# Antibody Fv designs against a Sulfurisphaera DUF4097 domain-containing protein

The target, a DUF4097 domain-containing protein from Sulfurisphaera: MSIYLNDINGNVMLINTNTSVIKLNSVNGNIKAEDFYFFHGLIKTLNGNIELKNAIGNYLKASTTNGNIFMIVNKYFNLTYYLNTRNGDIEITALPSIRIVTYSGVTHPPPVIHVNTTNGNVDVNTI

The starting Fv, numbered sequentially along each chain: VH: QVQLVQSGAEVKKPGSSVKVSCKASGYDFAKRNTHWVRQAPGQGLEWMGWIRAGYDLSQYNEKFKGRVTITADKSTSTAYMELSSLRSEDTAVYYCARLQSKSFYWGQGTTVTVSS VL: DIQMTQSPSSLSASVGDRVTITCKASQNVDKFLAWYQQKPGKAPKSLISSASNLQSGVPSRFSGSGSGTDFTLTISSLQPEDFATYFCQQLDYVPYTFGQGTKVEIK

Modelled complex:
């Protein structure tokens, strides 16, 4: 099952889903995804924030240009988080069981989550 | 411009509780973590836990779990740390801090003295 | 928990001396290491973040280096205002832990 949501100015919200493919797009809206399972996911906005809570899957890419990315990660699911921002800060409040990569040149096999922003911050917290 | 202003010094008896406040300004309090750290006289620094007011999320150092409660009030941009069942070894300066750019930015500290 | 070990625990130095303080983590903390200065009765002040990034308003005589488990804070030419206690802190994993501190005293 796949979920495809597109919006320009409205917020996109995904809660409590189990799908194989997720594709969420906005331009000016925020994207919030909580308690969701996926095999492949793409989440993109331009001028909005992205909030991800309890993402469980094989591959996810989440990006914004002018917004912040906030994550609450599942400490019981073993995956690698790649965090990037060009002009913002990265804040990490994580347990040792969470693998976080903030520098280039290091790759890990799936399961992985990549998050990128240009002019915003990236926050990672564990529950 | 970023400021963390804490409540005043306290003298407490063993077995009682203390609640220290930390008022934040100059940033979006609800969207950032507030941390608590203590320093006993002549000793090192000890991280106690954190709260994220916007999500009502908190995490405690296991050393203090069961005795510490960290809360926040978004409307006043104020974090609170309450330590119960006080002992003489809880005598310390208690700091709130904001994590930014992978470093702590500290409040002025609150001295808590626990004595008979 | 990640243990942070500073050395020396104290040192005496003269104005103009080069001072080196080391910090060792019990496991790899990448570059997630901060250095703080604390004067008596005051809150700690951030000097260095991410092992080597000098904070705004901190004099260029302060520098930091290292990654992984071994980190160094250097004061290239000690000034009277640098007499203080210095702490390292790892910010890789909670609980965030601090070194025991290094007291720098005037000779």
């Amino acid at each position: 099952m796949s979920i495809y949501l597109n919006d320009i100015n409205g917020n996109v919200m995904l809660i409590n889903t189990n799908t194989s493919v997720i594709k969420l797009n906005s331009v000016n809206g925020n994207i919030k995804a909580e308690d969701f399972y996926f095999f492949h996911g793409l989440i993109k906005t331009l001028n909005g924030n992205i909030e991800l809570k309890n993402a469980i899957g094989n591959y996810l890419k989440a990006s914004t240009t002018n917004g912040n990315i906030f994550m609450i990660v599942n400490k019981y699911f073993n995956l690698t988080y790649y965090l990037n921002t060009r002009n913002g800060d990265i804040e990490i409040t994580a347990l040792p069981s969470i693998r976080i990569v903030t520098y280039s040149g290091v790759t890990h096999p799936p399961p992985v989550i990549h998050v990128n922003t240009t002019n915003g911050n990236v926050d990672v917290n564990t529950i | 411009q970023v400021q963390l202003v804490q409540s005043g010094a306290e003298v407490k008896k063993p077995g009682s509780s203390v609640k220290v406040s930390c008022k934040a300004s100059g940033y979006d309090f609800a969207k950032r973590n507030t941390h608590w750290v203590r320093q006993a006289p002549g000793q090192g620094l000890e991280w106690m836990g954190w709260i994220r007011a916007g999500y009502d999320l908190s995490q405690y150092n296991e050393k203090f779990k069961g005795r510490v409660t960290i809360t926040a009030d978004k409307s006043t941009s104020t974090a609170y740390m309450e330590l119960s069942s006080l002992r003489s070894e809880d005598t310390a300066v208690y700091y709130c801090a904001r994590l930014q750019s992978k470093s702590f930015y500290w409040g002025q500290g609150t001295t808590v003295t626990v004595s008979s | 928990d990640i243990q942070m070990t500073q050395s020396p625990s104290s040192l005496s130095a003269s104005v103009g001396d080069r001072v080196t303080i080391t910090c060792k983590a019990s496991q790899n903390v990448d570059k997630f290491l901060a250095w703080y200065q604390q004067k008596p009765g005051k809150a700690p002040k951030s000097l260095i973040s991410s092992a080597s990034n000098l904070q705004s308003g901190v004099p260029s005589r302060f520098s930091g280096s290292g990654s992984g488990t071994d980190f160094t804070l250097t004061i290239s030419s000690l000034q009277p205002e640098d007499f203080a206690t210095y702490f390292c802190q790892q910010l890789d994993y909670v609980p965030y832990t601090f070194g025991q501190g290094t007291k720098v005293e005037i000779k």

All structures and binding outcomes here are computed predictions, and none comes from an assay.

## Design 1: heavy-chain Arg52→Thr/Tyr55→Phe

Both mutations lie in CDR-H2. Arg52 forms a salt bridge with target Asp123, Tyr55 hydrogen-bonds to target Glu51, and both rest against target Phe70. Predicted binding is greatly reduced, and the starting design remains the current lead. The complex cannot be modelled reliably. Removing two polar partners of the target's acidic residues is a plausible cause, though their shares are unknown.

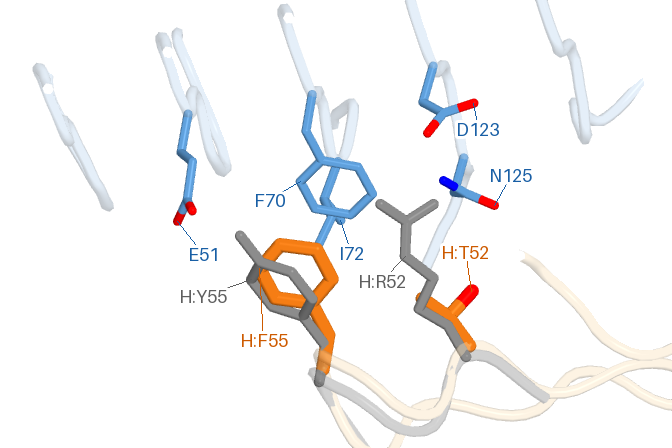
Heavy-chain Arg52→Thr/Tyr55→Phe laid onto the starting pose near target Glu51, Phe70 and Asp123, with old side chains gray, new ones orange and target residues blue. Each close-up shows one of several predicted models, with close polar atoms joined by dashes; the text goes by what most predictions agree on, which may be fewer bonds.

## Design 2: light-chain Asp92→Leu

Asp92 in CDR-L3 only grazes target Ile92. The mutation is computed to be strongly favorable, and this design becomes the current lead. Leu92 makes equally little contact, but heavy-chain Arg32 and Lys102 gain polar bonds to target Asp89. The benefit may come from removing a charge that is costly to bury beside a hydrophobic residue.

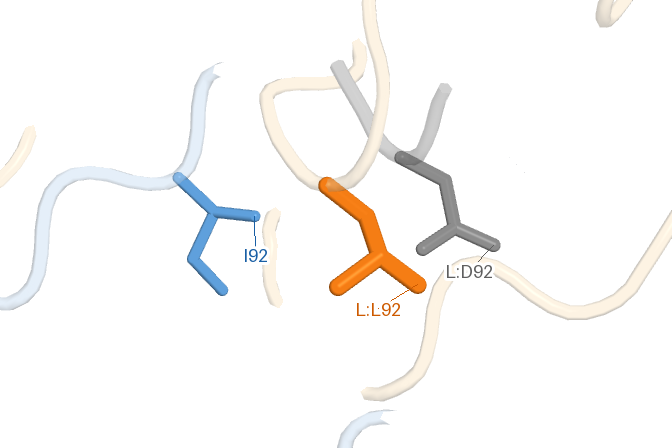
Light-chain Asp92→Leu beside target Ile92.

## Design 3: heavy-chain Tyr55→Met

Tyr55 lies against target Glu51 and Phe70 and hydrogen-bonds to the glutamate. Predicted binding is essentially unchanged, and the mutation is not kept. Met55 retains only the Phe70 contact, suggesting that neither the ring nor its hydrogen bond is essential.

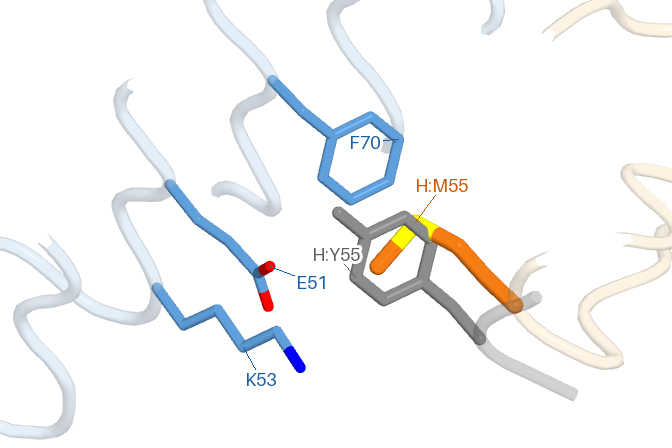
Heavy-chain Tyr55→Met near target Glu51, Lys53 and Phe70.

## Design 4: heavy-chain Asn33→Asp/Tyr55→Pro

In the current lead, Asn33 of CDR-H1 hydrogen-bonds to target Glu91, while Tyr55 contacts target Glu51 and Phe70. The pair is predicted to be very harmful and is dropped. No dependable binding arrangement emerges. Aspartate would put a negative charge beside Glu91, and proline could distort CDR-H2, so either may be responsible.

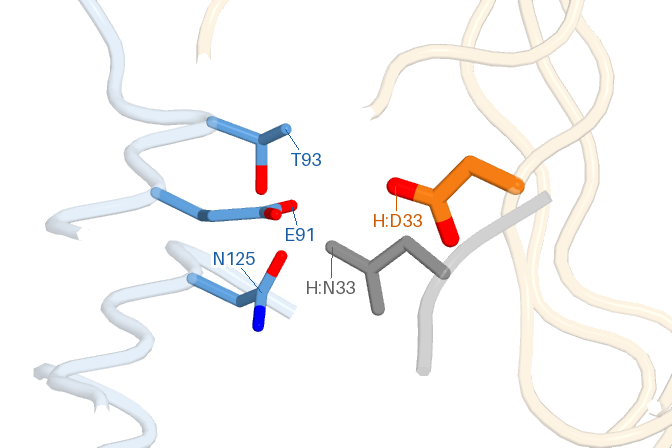
Heavy-chain Asn33→Asp near target Glu91, Thr93 and Asn125.

## Design 5: heavy-chain Trp50→Thr / light-chain Val94→Gln

Trp50 covers target Thr93 and Asn125. Val94 also touches Thr93 and makes a backbone hydrogen bond with target Ala94. Predicted affinity is much lower, so the current lead stands. Gln94 preserves valine's contacts and adds target Leu95, but Thr50 has no lasting contact, and heavy-chain Asn33 loses its bond to target Glu91. Loss of the broad tryptophan surface is the likelier cause, although it is not tested alone.

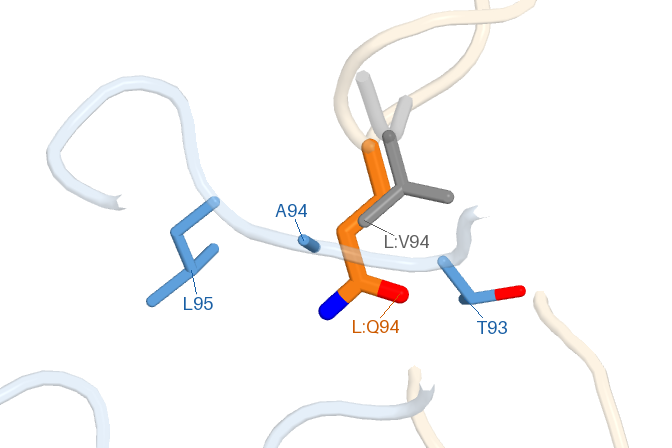
Light-chain Val94→Gln beside target Thr93, Ala94 and Leu95.

## Design 6: light-chain Asp30→Tyr

Asp30 in CDR-L1 hydrogen-bonds to target Thr102 and lies against target Tyr103. The mutation is predicted to be harmless but offers no gain, and is not kept. Tyr30 merely brushes target Ile100 and Tyr103, so the hydrogen bond to this loop appears dispensable.

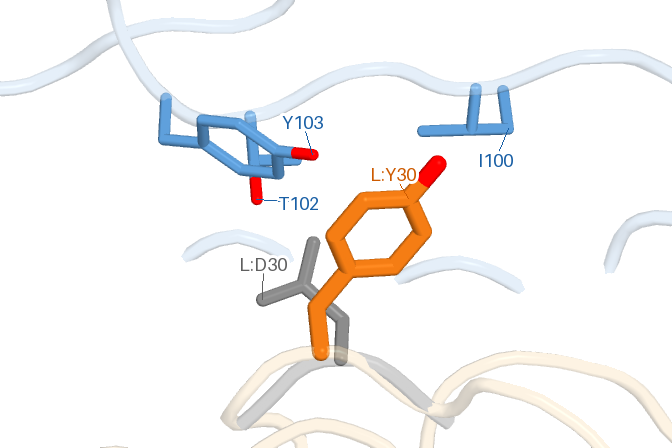
Light-chain Asp30→Tyr near target Ile100, Thr102 and Tyr103.

## Design 7: light-chain Phe32→Tyr

Phe32 in CDR-L1 sits against target Ile90, Ile92 and Thr102. The predicted effect is neutral, and phenylalanine stays. Tyr32 touches the same residues, and its added hydroxyl appears to find no useful partner.

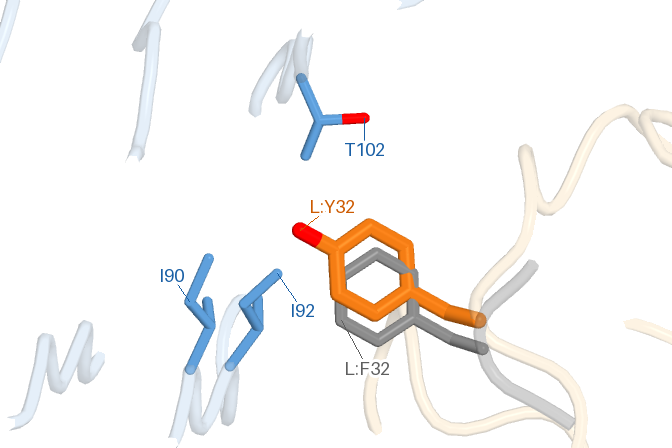
Light-chain Phe32→Tyr against target Ile90, Ile92 and Thr102.

## Design 8: light-chain Leu92→Ile

Leu92 makes only marginal contact with target Ile92. Predicted affinity is about the same, so leucine is retained. The new isoleucine packs against target Ile92 and Ile100 and forms a backbone hydrogen bond with target Ala94. Since these extra contacts bring no gain, replacing the original aspartate probably matters more than the exact aliphatic shape.

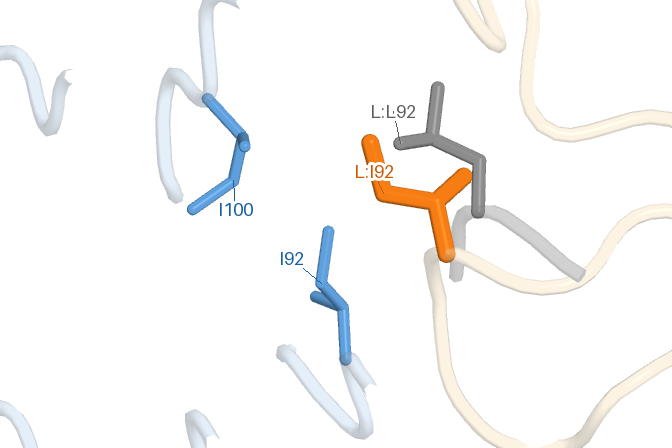
Light-chain Leu92→Ile beside target Ile92 and Ile100.

## Design 9: heavy-chain Ser58→Thr/Gln100→Asn

Ser58 in CDR-H2 has no persistent target contact, and Gln100 in CDR-H3 just reaches target Asp89. The pair is computed to be strongly unfavorable and is discarded. Thr58 is likewise out of contact, and Asn100 still skims Asp89. The contacts do not explain the loss.

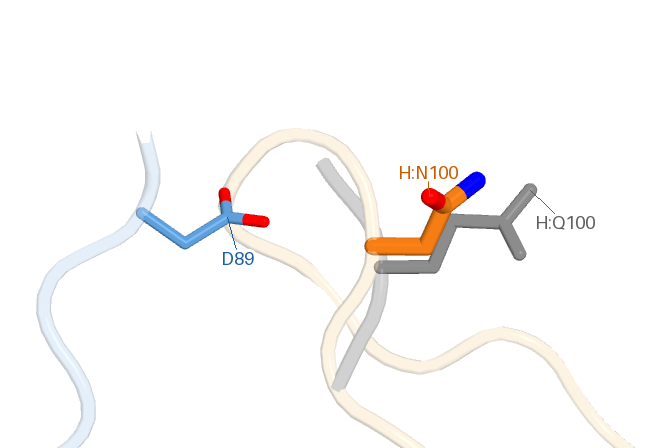
Heavy-chain Gln100→Asn near target Asp89.

## Design 10: heavy-chain Tyr55→Lys/Leu99→Ile

Tyr55 contacts target Glu51 and Phe70, while Leu99 in CDR-H3 rests on target Asp89 and Glu91. Predicted binding is improved, and both mutations enter the current lead. Lys55 forms a salt bridge with Glu51 while still lying against Phe70, and Ile99 keeps leucine's partners. Lysine's long, positively tipped chain seems well suited to an aromatic ring beside an acid, but a contribution from Ile99 cannot be excluded.

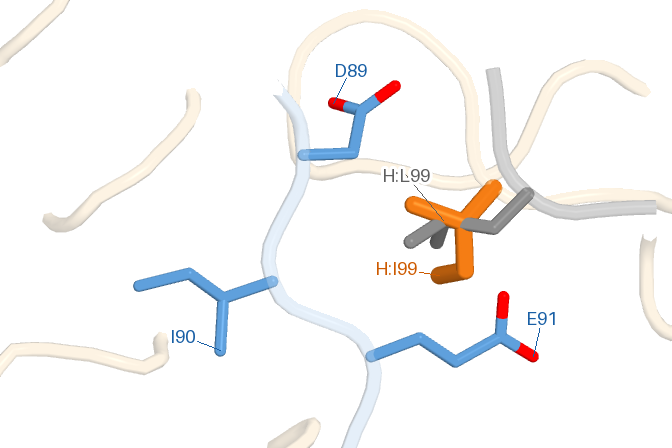
Heavy-chain Leu99→Ile near target Asp89, Ile90 and Glu91.

## Design 11: heavy-chain Leu57→Ser / light-chain Tyr96→Arg

Leu57 in CDR-H2 contacts target Ile127. Tyr96 in CDR-L3 packs against target Ile92 and hydrogen-bonds to its backbone. The predicted effect is strongly negative, and neither mutation is kept. Ser57 loses contact with the target, while Arg96 keeps the hydrogen bond but not the packing. Giving up nonpolar contact with two isoleucines probably accounts for the loss.

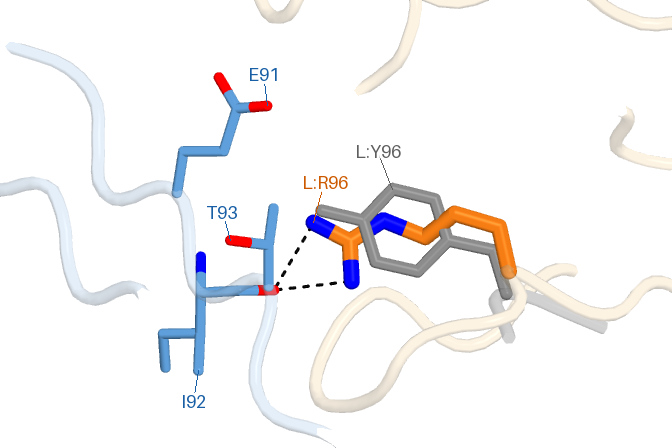
Light-chain Tyr96→Arg near target Glu91, Ile92 and Thr93.

## Design 12: heavy-chain Lys55→Glu / light-chain Val94→Pro

Lys55 pairs with target Glu51 and touches target Phe70. Val94 touches target Thr93 and bonds backbone to backbone with target Ala94. Predicted affinity is lower, leaving the current lead in place. Both new residues keep their packing partners, but the salt bridge and backbone bond disappear. Glutamate may repel Glu51, and proline has no amide hydrogen to donate, so both could contribute.

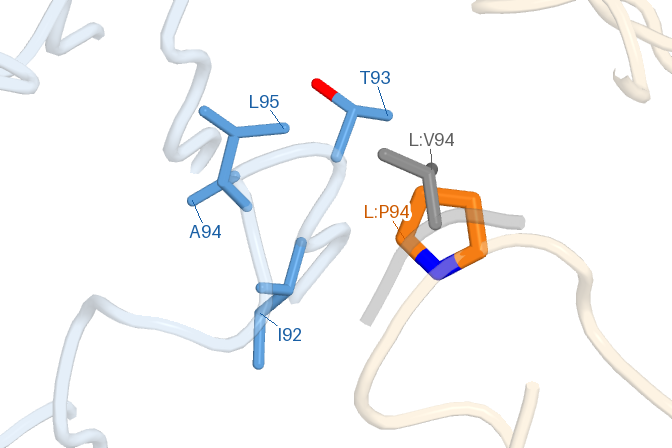
Light-chain Val94→Pro beside target Ile92, Thr93, Ala94 and Leu95.

## Design 13: heavy-chain Asn33→Tyr / light-chain Asp30→Leu

Asn33 hydrogen-bonds to target Glu91, and Asp30 to both the side chain and backbone of target Thr102. The pair is predicted to be harmful and is set aside. Tyr33 spreads over target Glu91, Thr93 and Asp123 and bonds to target Asn125 instead, while Leu30 touches only target Val101. Because Asp30→Tyr is tolerated, the lost Glu91 bond or tyrosine's bulk at position 33 may matter more, though the mutations are not separated.

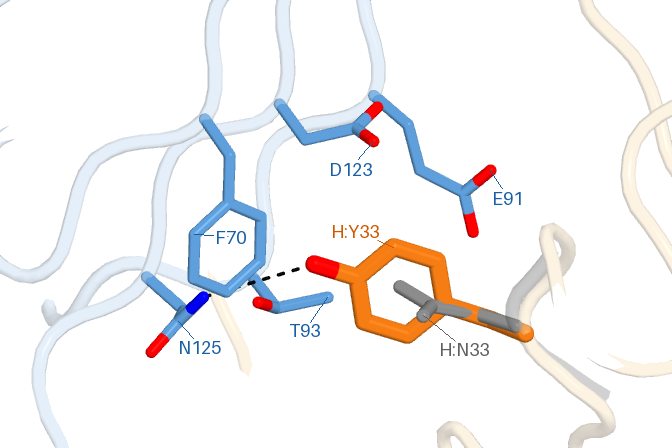
Heavy-chain Asn33→Tyr among target Glu91, Thr93, Asp123 and Asn125.

## Design 14: heavy-chain Leu57→Asn/Ser101→Leu

Leu57 lies against target Ile127, and the backbone of Ser101 in CDR-H3 hydrogen-bonds to target Asp89. Predicted binding is sharply reduced, and the current lead is retained. Asn57 leaves Ile127 and only grazes target Asn125, while Leu101 touches Asp89 without the hydrogen bond. Heavy-chain Trp50 also loses Ile127, and Arg52 loses target Phe70. Both loops seem to fit less well.

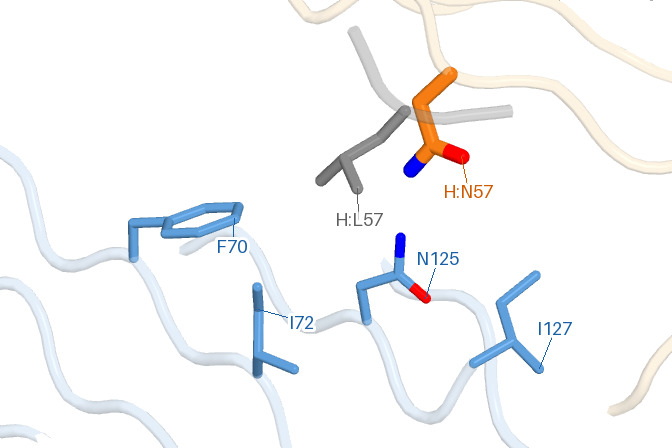
Heavy-chain Leu57→Asn near target Phe70, Ile72, Asn125 and Ile127.

## Design 15: heavy-chain Gln100→Gly / light-chain Phe32→Met

Gln100 scarcely contacts target Asp89, whereas Phe32 packs against target Ile90, Ile92, Ile100 and Thr102. The pair is computed to be favorable and is carried into the current lead. Gly100 makes little contact and Met32 keeps only Ile92, but their surroundings change. On the heavy chain, Arg32 gains a salt bridge to target Glu91, Arg98 gains one to Asp89, and Ser101 bonds backbone to backbone with Ile90, while Ile99 loses its contacts. Glycine's flexibility, the room left by the phenyl ring, or both may let CDR-H3 settle along this target strand.

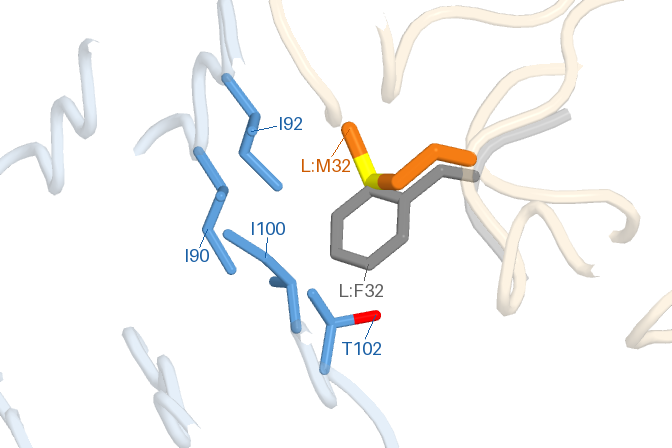
Light-chain Phe32→Met near target Ile90, Ile92, Ile100 and Thr102.

## Design 16: heavy-chain Lys102→Trp

Lys102 in CDR-H3 hydrogen-bonds to the backbone of target Arg86 and, through its own backbone, to target Asp89. The predicted effect is negative, so lysine stays. Trp102 keeps the Asp89 bond, switches from Arg86 to the backbone of target Gly88, and packs against Asp89 and target Ile90. However, heavy-chain Arg98 loses its salt bridge and Ser101 its bonds to Ile90. The bulky ring probably displaces a polar network worth more than the added packing.

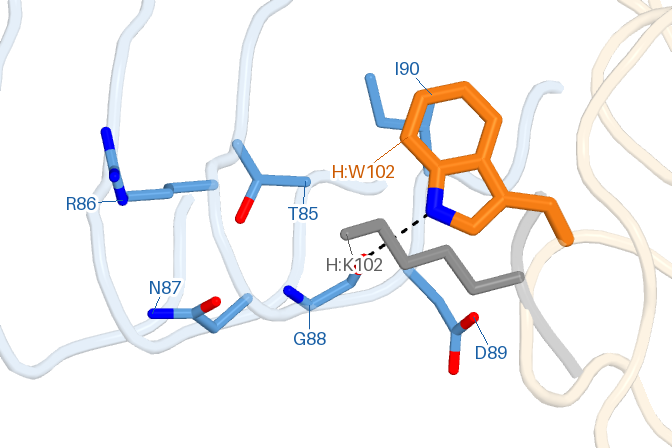
Heavy-chain Lys102→Trp near target Arg86, Gly88, Asp89 and Ile90.

## Design 17: heavy-chain Leu57→Thr / light-chain Tyr93→Phe

Leu57 touches target Ile127. Tyr93 in CDR-L3 lies along target Ala94, Leu95 and Pro96 and hydrogen-bonds to the backbone of target Ile98. Predicted binding is effectively unchanged, and the pair is not adopted. Unlike serine and asparagine, Thr57 keeps the Ile127 contact, perhaps through its methyl group. Phe93 loses the hydrogen bond but adds packing against target Ile98 and Ile100, which may compensate.

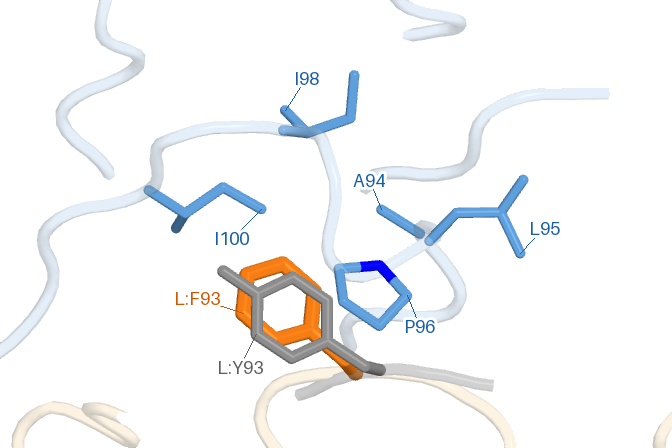
Light-chain Tyr93→Phe against target Leu95, Pro96, Ile98 and Ile100.

## The best design

Design 15 is the best overall, with a confidently modelled interface and much higher predicted affinity than the starting Fv. It carries heavy-chain Tyr55→Lys/Leu99→Ile/Gln100→Gly and light-chain Phe32→Met/Asp92→Leu.

Its sequence: VH: QVQLVQSGAEVKKPGSSVKVSCKASGYDFAKRNTHWVRQAPGQGLEWMGWIRAGKDLSQYNEKFKGRVTITADKSTSTAYMELSSLRSEDTAVYYCARIGSKSFYWGQGTTVTVSS VL: DIQMTQSPSSLSASVGDRVTITCKASQNVDKMLAWYQQKPGKAPKSLISSASNLQSGVPSRFSGSGSGTDFTLTISSLQPEDFATYFCQQLLYVPYTFGQGTKVEIK

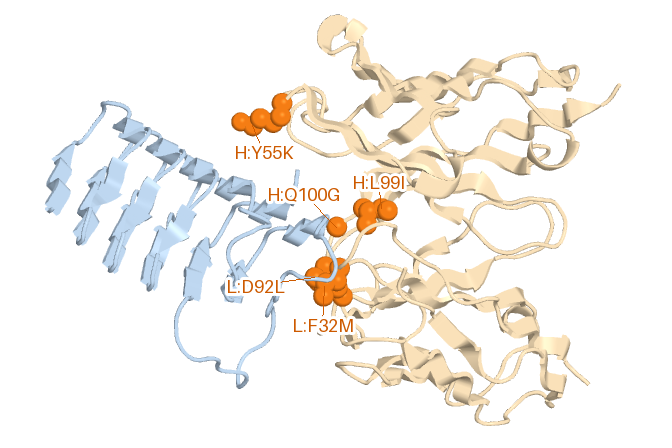
The whole final complex, with the target pale blue, the binder pale orange and side chains that differ from the start as orange spheres.

## What this target wants from a binder

The predictions favor positive charges and hydrogen-bond donors facing the target's acidic residues. On the heavy chain, Arg32 and Arg98 pair with target Asp89, Arg32 and Asn33 with target Glu91, Arg52 with target Asp123, and Lys55 with target Glu51. They also favor a CDR-H3 that can bond to Asp89 and the target Ile90 backbone, as it does with Gly100, Ser101 and Lys102.

Elsewhere they favor nonpolar contact: heavy-chain Trp50 over target Thr93 and Asn125, and leucine or threonine at heavy-chain 57 against target Ile127. Near target Ile92, light-chain 92 is best filled by leucine or isoleucine, the clearest single-mutation result. Light-chain Tyr96, an aromatic residue at light-chain 93 and the backbone bond from light-chain Val94 complete this patch. Light-chain 30 and 32 allow some variation.

The predictions argue against aspartate at light-chain 92 and tryptophan at heavy-chain 102. With less certainty, because the mutations come in pairs, they also disfavor acids at heavy-chain 33 and 55, shrinking heavy-chain Trp50 or Arg52, serine or asparagine at heavy-chain 57, arginine at light-chain 96, and proline at heavy-chain 55 or light-chain 94.